# A nanobody against a Taibaiella STAS domain protein

The surface covered by the nanobody centered on the C-terminal helix of its target, a STAS domain-containing protein from Taibaiella. Oily side chains and acidic ones shared this helix, and beside it lay a more polar patch built from a short strand, loops and neighboring helices. All structures and effects described here came from a predictive model and may not match real binding.

Target sequence: MEFKIDTKPTYTVITPETGALSANLAEEIRQKIAELTITGSHNFIVNLHNCSDMEIAAGNQLIELHQSLYNQDSSLVFTEVPECVLQTMKQQQFHLSLNLTPSMQEAVDIISMEVLERDLFKEL

Starting nanobody sequence: QVQLQESGGGLVQPGGSLRLSCAASGSLSNLSLTGWYRQPPGKQREWVATILRLGFLAYADSVKGRFAISRDNAKNTVYLQMNDLKPEDTAVYYCNARRGGISSWGQGTQVTVSS

Computed backbone of the complex, before any changes:
């Protein structure tokens, strides 16, 4: 799976270029995030606008990824989720265990606030 | 899971004021961020204001100096004081609280600024 990667000072945007949100794609996203973490990225936006549908197994994998990142003071936000994927996420209640935002701007705002809070916490 | 309920919306003339309240059901002790978002008619939801767990405040540029966010921990309530309201402030206002990296959202309260 090809990814568009856009690295900003405080977050990295990962955009799958095409395909279903499958268990395989979820694993590739995990691997890409692991690579980016090694090079210093800690906060991630996954833009799903090119995804066509979703496998249920992918949802559980993404939830595990979310929990792992937040346990390491890292952020993960999904945005621009196509309606068909969003409906599957809601039916399976994955939206209760993931950060889903309707827009890139909201995703950036969420990450900015989490980074600010973590930075303030570190002054202790 | 935190349950959130907004109140205080309504119809107001330009230049007027409203205070929105967001009552949390359940414990607030683990909330890290609380805040307000709004969705204007036909537009994307946008961030308005946030209180960080340590009490620092952040505001969107469009509302700085007119809106004030606050929290009463004894009442488990977050407030948004909105002054000098403009037609552009017309939106459904949503309360947001975060715990463990996950957002909880209220159902929203309508604010309409119209002459």
């Amino acid at each position: 799976m090809e990814f568009k990667i856009d690295t900003k000072p405080t977050y990295t945007v990962i955009t799958p270029e095409t395909g279903a949100l499958s268990a395989n794609l979820a694993e590739e996203i995990r691997q890409k995030i692991a690579e980016l973490t090694i090079t210093g990225s800690h906060n991630f936006i996954v833009n799903l606008h090119n995804c066509s549908d979703m496998e249920i197994a992918a949802g559980n994998q993404l939830i595990e990824l979310h929990q792992s990142l937040y346990n390491q003071d890292s952020s993960l936000v999904f945005t621009e989720v196509p309606e068909c994927v969003l409906q599957t996420m809601k039916q399976q209640q994955f939206h209760l265990s993931l950060n889903l935002t309707p827009s890139m701007q909201e995703a950036v705002d969420i990450i900015s606030m989490e980074v600010l809070e973590r930075d303030l916490f570190k002054e202790l | 899971q935190v349950q959130l309920q907004e109140s205080g919306g309504g119809l107001v003339q330009p230049g007027g004021s409203l205070r929105l309240s967001c009552a949390a059901s359940g414990s607030l002790s683990n909330l890290s961020l609380t805040g307000w978002y709004r969705q204007p008619p036909g537009k994307q939801r946008e961030w308005v204001a946030t209180i960080l767990r340590l009490g620092f405040l952040a505001y969107a540029d469009s509302v700085k100096g007119r809106f004030a966010i606050s929290r009463d921990n004894a009442k488990n309530t977050v407030y948004l004081q909105m002054n000098d309201l403009k037609p552009e402030d017309t939106a459904v206002y949503y309360c947001n609280a975060r715990r463990g990296g996950i957002s909880s959202w209220g159902q929203g309260t309508q604010v309409t600024v119209s002459s």

Residues are numbered sequentially along each chain, not by an antibody scheme. At the start, CDR1 and CDR2 lay along the helix from target Met113 to Phe121, framework residues met target Glu106 and Asp109, and CDR3 reached target His66 and Asn99. Each mutant was made from, and compared with, the best design so far, called the working design.

## The CDR3 glycines and the tip of CDR2

The first change, p.Gly101Glu, replaced a CDR3 glycine whose backbone hydrogen-bonded to target Asn99. It was predicted to impair binding severely, and no reliable pose emerged. The loop may have needed glycine's small size or flexibility, and an acid may also have been unwelcome near target Glu114.

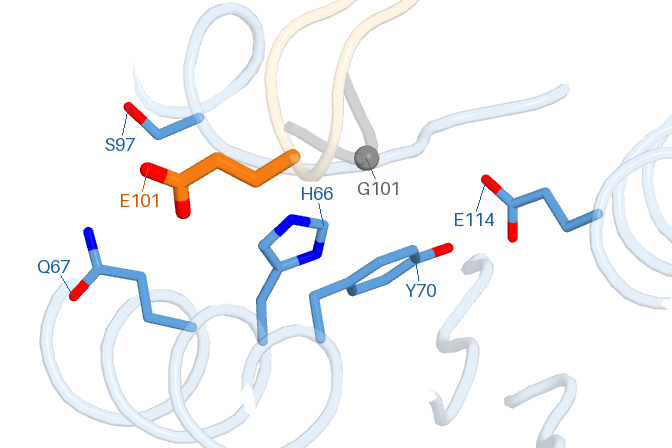
The p.Gly101Glu mutant laid onto the working design's pose near target His66, Tyr70 and Glu114, with the old side chain gray, the new one orange and target residues blue. Only one of the repeated predictions is pictured each time, with dashes for its possible hydrogen bonds; the discussion ignores those that don't recur across predictions.

In CDR2, Leu54 rested against target Leu120 and Phe121. The p.Leu54Ile mutant was expected to be a stronger binder and became the working design. Isoleucine touched the same two residues, so the contacts did not explain the gain, though branching closer to the backbone may have suited this oily patch.

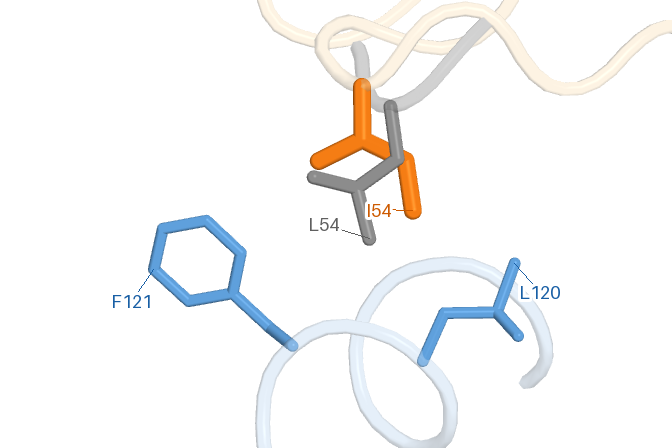
The p.Leu54Ile change with target Leu120 and Phe121.

Next, p.Gly100Arg altered the other CDR3 glycine, which made a backbone hydrogen bond to target His66. This was computed to be highly unfavorable. Arginine kept the bond and reached target Tyr70, and a few contacts formed elsewhere, while binder Leu33 lost target Glu117. These shifts hardly accounted for so large a penalty; a loop shape that depended on glycine was one possibility.

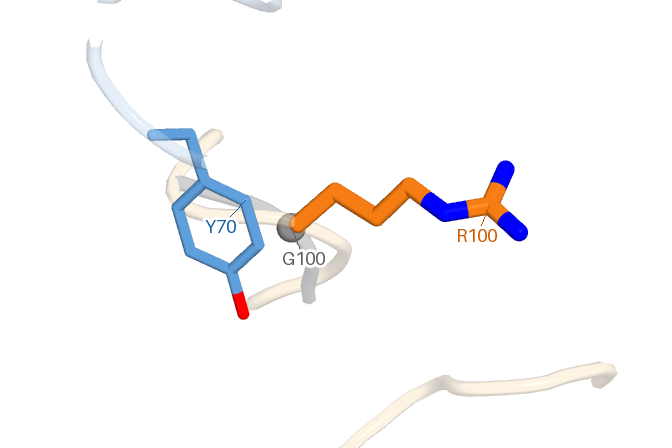
The p.Gly100Arg change with target Tyr70.

## CDR1 and CDR2 along the helix

Leu52 of CDR2 lay against target Leu116 and Glu117. With p.Leu52Tyr, the nanobody was expected to be a much weaker binder, and the model could not place it with confidence. Tyrosine's length or its polar hydroxyl may have been hard to accommodate against the helix.

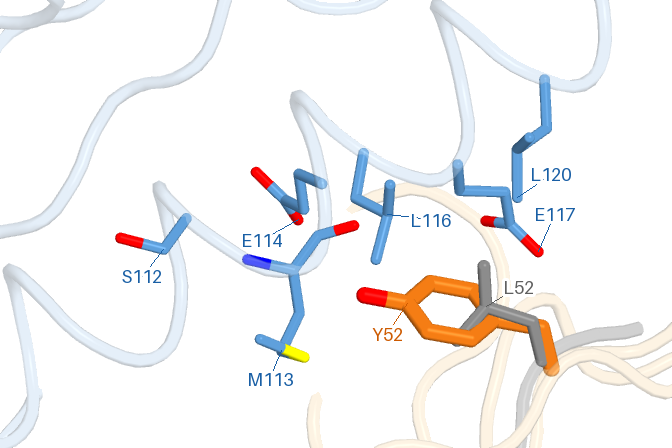
The p.Leu52Tyr mutant laid onto the working design's pose near target Met113, Leu116, Glu117 and Leu120.

Two CDR1 changes came together, p.Ser32Leu and p.Leu33His. Ser32 only grazed target Glu117, whereas Leu33 sat against both Met113 and Glu117. The pair was predicted to impair binding greatly and gave no dependable pose. A polar ring may have been a poor substitute for leucine beside methionine, but the two effects could not be separated.

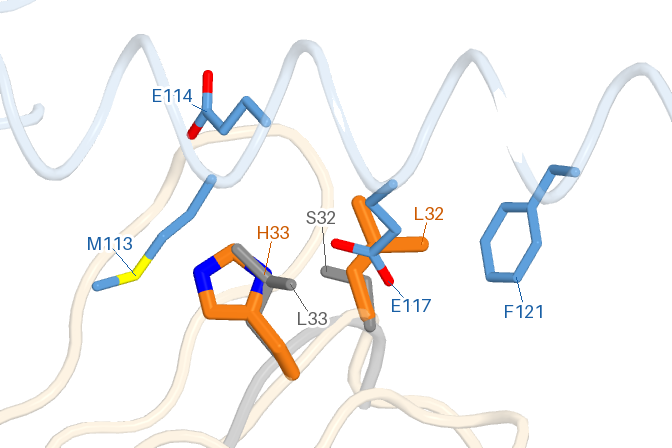
The p.Ser32Leu and p.Leu33His changes with target Met113, Glu114, Glu117 and Phe121.

The change p.Phe56Tyr added a hydroxyl to a CDR2 ring that leaned on target Leu116 and Leu120. It was computed to be roughly neutral, and Phe56 stayed. Tyrosine kept both contacts, suggesting that the ring did the work and the hydroxyl added little.

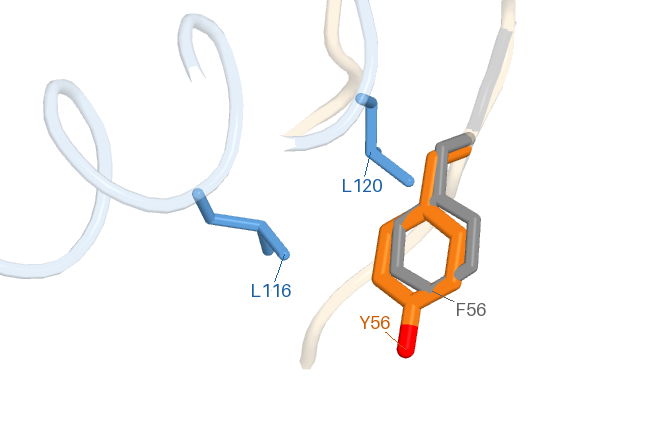
The p.Phe56Tyr change with target Leu116 and Leu120.

Another CDR1 mutant combined p.Ser32Arg with p.Leu33His, again replacing the serine that brushed target Glu117 and the leucine on Met113 and Glu117. The combination was computed to be very unfavorable, with no trustworthy pose. A positive charge near the acidic helix was evidently not enough. The histidine shared by both CDR1 mutants was the natural suspect, although it was never tried alone and both also enlarged position 32.

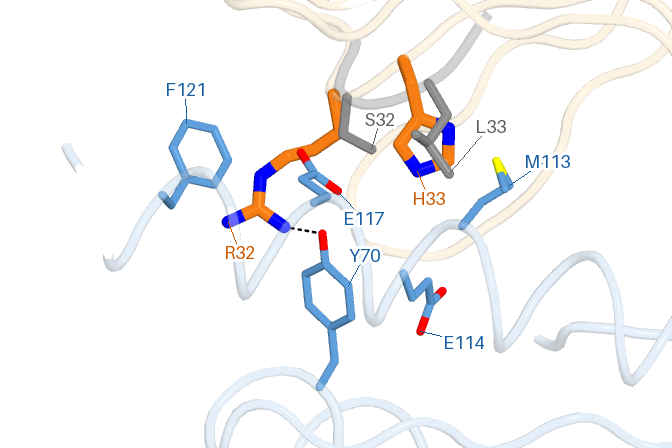
The p.Ser32Arg and p.Leu33His changes with target Met113, Glu114, Glu117 and Phe121.

Back in CDR2, p.Leu52Pro replaced the leucine on target Leu116 and Glu117. A far weaker binder was expected, and the pose was again uncertain. Proline has a short reach, restricts the backbone and lacks an amide hydrogen, so it could have disturbed both the packing and the loop.

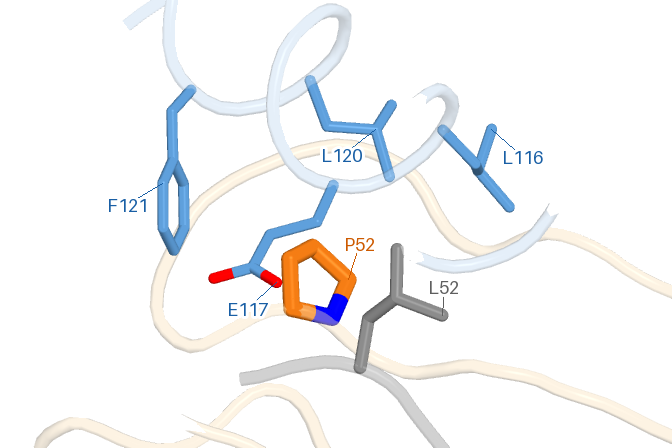
The p.Leu52Pro change with target Leu116, Glu117, Leu120 and Phe121.

## Positions 52 and 102, on separate patches

One mutant paired p.Leu52Phe with p.Ile102Val. Leu52 touched target Leu116 and Glu117, while Ile102 in CDR3 touched target His66, Ser97 and Leu98. Together the changes were predicted to improve binding, and both entered the working design. Phe52 kept the leucine's partners and added target Met113, whereas Val102 retained only Ser97. Broader nonpolar packing at 52 was a plausible reason, but neither change was tested alone. The contrast with tyrosine hinted that its hydroxyl, more than its ring, had been the problem.

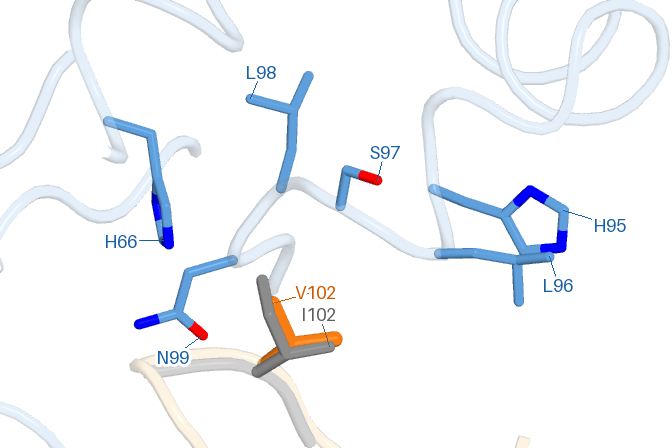
The p.Ile102Val change with target His66, Ser97, Leu98 and Asn99.

The new Val102, which rested on target Ser97, was then altered by p.Val102Glu. This was computed to be strongly unfavorable. Glutamate left Ser97 and only skimmed target His66, and binder Gly100 lost its backbone hydrogen bond to that histidine. Binder Ile54 picked up target Leu124, apparently without compensating. A charge in place of a compact nonpolar group probably unsettled CDR3.

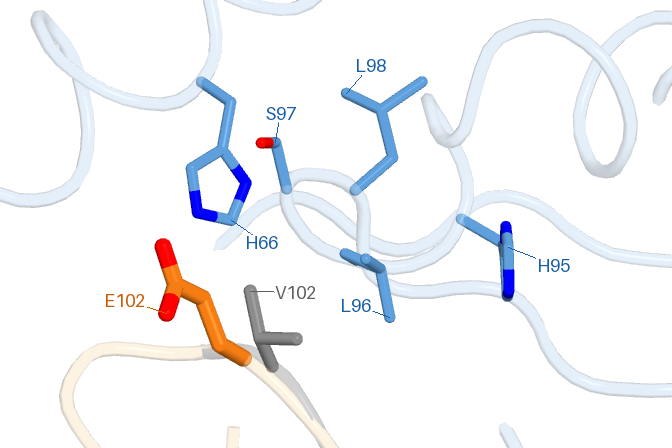
The p.Val102Glu change with target His66, Ser97 and Leu98.

## CDR2 at the C-terminal end of the helix

The change p.Phe56Tyr was tried again in the updated working design, where Phe56 still lay on target Leu116 and Leu120. Predicted binding was essentially unchanged, and phenylalanine was retained. Tyrosine preserved both contacts, and binder Ile54 gained target Leu124. Either ring seemed to serve in both backgrounds.

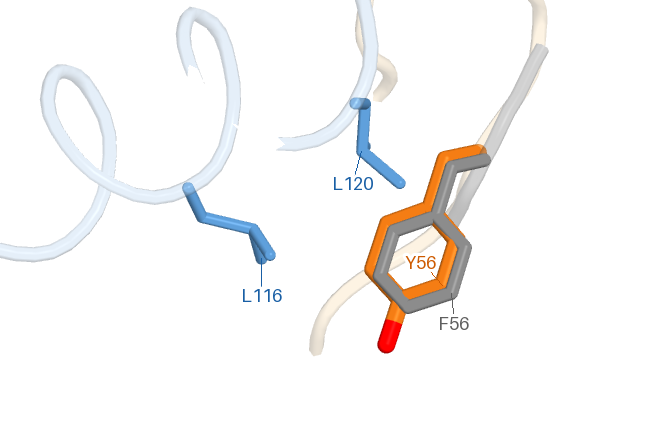
The p.Phe56Tyr change in the updated design, with target Leu116 and Leu120.

Arg53 had formed a salt bridge with target Glu117 in the starting design, but by now made only glancing contact with it. The p.Arg53Tyr mutant was expected to be a weaker binder. Tyrosine settled against target Phe121, while binder Leu33 lost Met113. The aromatic contact may not have repaid that loss and the removal of a positive charge near an acidic surface.

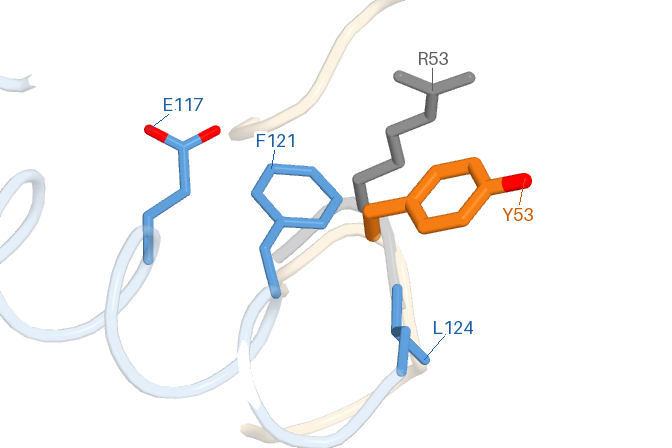
The p.Arg53Tyr change with target Glu117, Phe121 and Leu124.

Next door, p.Ile54Glu replaced the isoleucine that sat on target Leu120. It was predicted to impair binding. Glutamate touched target Phe121 instead of Leu120. Charged groups are costly to strip of water and gain little from oily neighbors, which probably explained why this position did better with isoleucine.

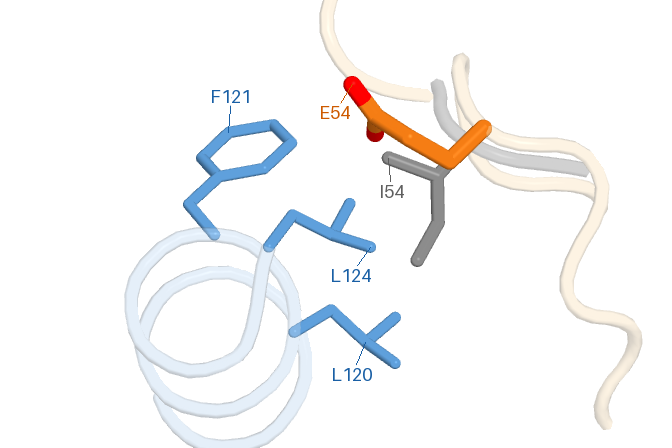
The p.Ile54Glu change with target Leu120, Phe121 and Leu124.

## CDR3 and the base of CDR2

Arg98 in CDR3 hydrogen-bonded to target Asn99 and formed a salt bridge with target Glu114. The change p.Arg98Met was computed to make little difference, so arginine remained. Methionine gave up both polar interactions and lay against target Ile110 and Glu114. Nonpolar packing apparently made up for them, a reminder that a salt bridge need not be indispensable.

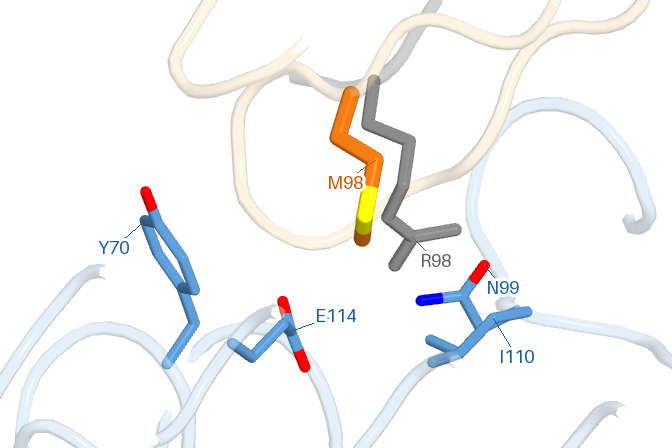
The p.Arg98Met change with target Asn99, Ile110 and Glu114.

The changes p.Phe52Ser and p.Val102Asp were made together, removing the ring on target Met113, Leu116 and Glu117 and the valine on target Ser97. This mutant was expected to be a much weaker binder and had no reliable pose. Serine offered little to cover the helix, and aspartate put an acid where glutamate had fared badly. Either change, or both, could have been responsible.

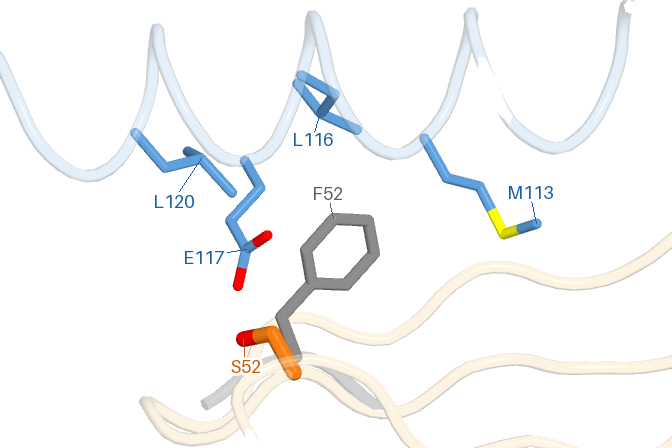
The p.Phe52Ser change, with the mutant laid onto the working design's pose near target Met113, Leu116, Glu117 and Leu120.

Ala58, at the base of CDR2, had no consistent contact with the target. Enlarging it through p.Ala58Ile was computed to be favorable, and this mutant became the working design. Isoleucine reached target Met113 and Leu116, although binder Phe52 no longer touched Met113. The larger side chain probably covered nonpolar surface that alanine had been too short to reach.

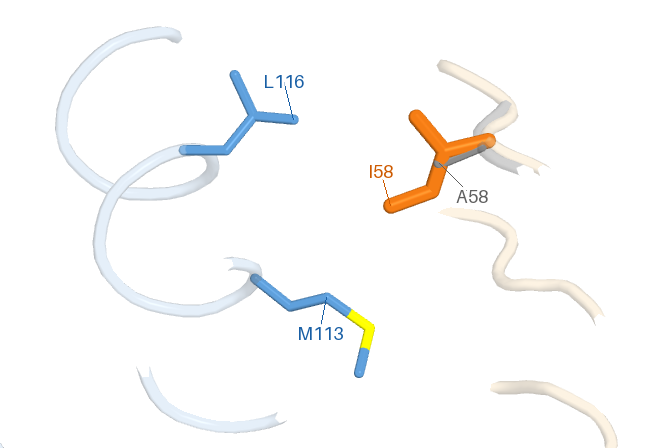
The p.Ala58Ile change with target Met113 and Leu116.

In CDR3, p.Gly101His replaced the glycine whose backbone bonded to target Asn99. It was predicted to impair binding sharply. Histidine kept that bond, touched target His66, Tyr70 and Glu114, and hydrogen-bonded to Glu114, so the contacts alone did not explain the result. Since glutamate had also done badly here, a need for glycine's size or backbone freedom fit both mutants better than charge did.

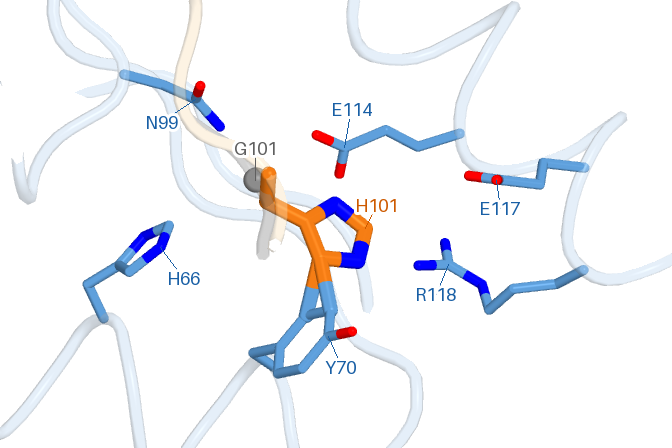
The p.Gly101His change with target His66, Tyr70, Asn99 and Glu114.

## The whole interface

The best design overall carried p.Leu52Phe, p.Leu54Ile, p.Ala58Ile and p.Ile102Val. It was expected to be a much stronger binder than the starting nanobody, and its interface was modelled with confidence.

Final nanobody sequence: QVQLQESGGGLVQPGGSLRLSCAASGSLSNLSLTGWYRQPPGKQREWVATIFRIGFLIYADSVKGRFAISRDNAKNTVYLQMNDLKPEDTAVYYCNARRGGVSSWGQGTQVTVSS

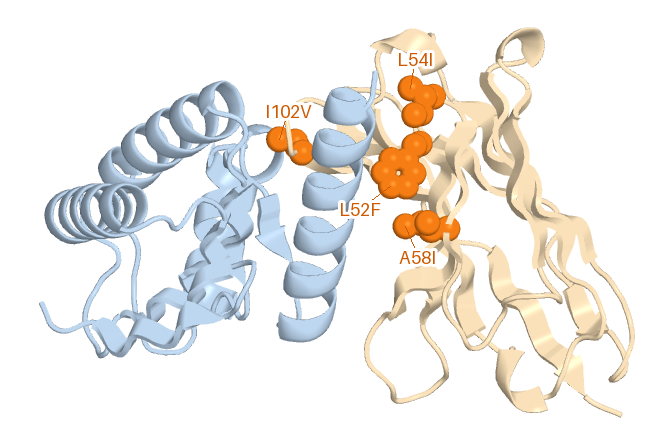
The whole final complex, with the target pale blue, the nanobody pale orange and the side chains that differ from the start as orange spheres.

## What this target wants from a binder

The predictions favored nonpolar coverage of the helix face formed by target Met113, Leu116, Leu120 and Phe121. CDR2 supplied much of it, with isoleucine at 54 and 58, either phenylalanine or tyrosine at 56, and phenylalanine at 52, which was adopted together with valine at 102. Binder Leu33 covered target Glu117. In the framework, Trp47 and the nearby CDR2 residue Thr50 met target Met113, and Tyr37 and Arg45 met target Glu106, though none of these four was varied.

At the polar patch, the predictions favored glycine at binder positions 100 and 101, with backbone hydrogen bonds to target His66 and Asn99, and a compact nonpolar residue at 102 against target Ser97. Position 98 accepted arginine or methionine, while 53 did better with arginine than tyrosine.

The predictions argued against acids at 54 and 102, tyrosine or proline at 52, and large side chains in place of either CDR3 glycine, even when they added contacts. Histidine at 33, leucine or arginine at 32, and serine at 52 also warranted caution, although they were seen only in double mutants.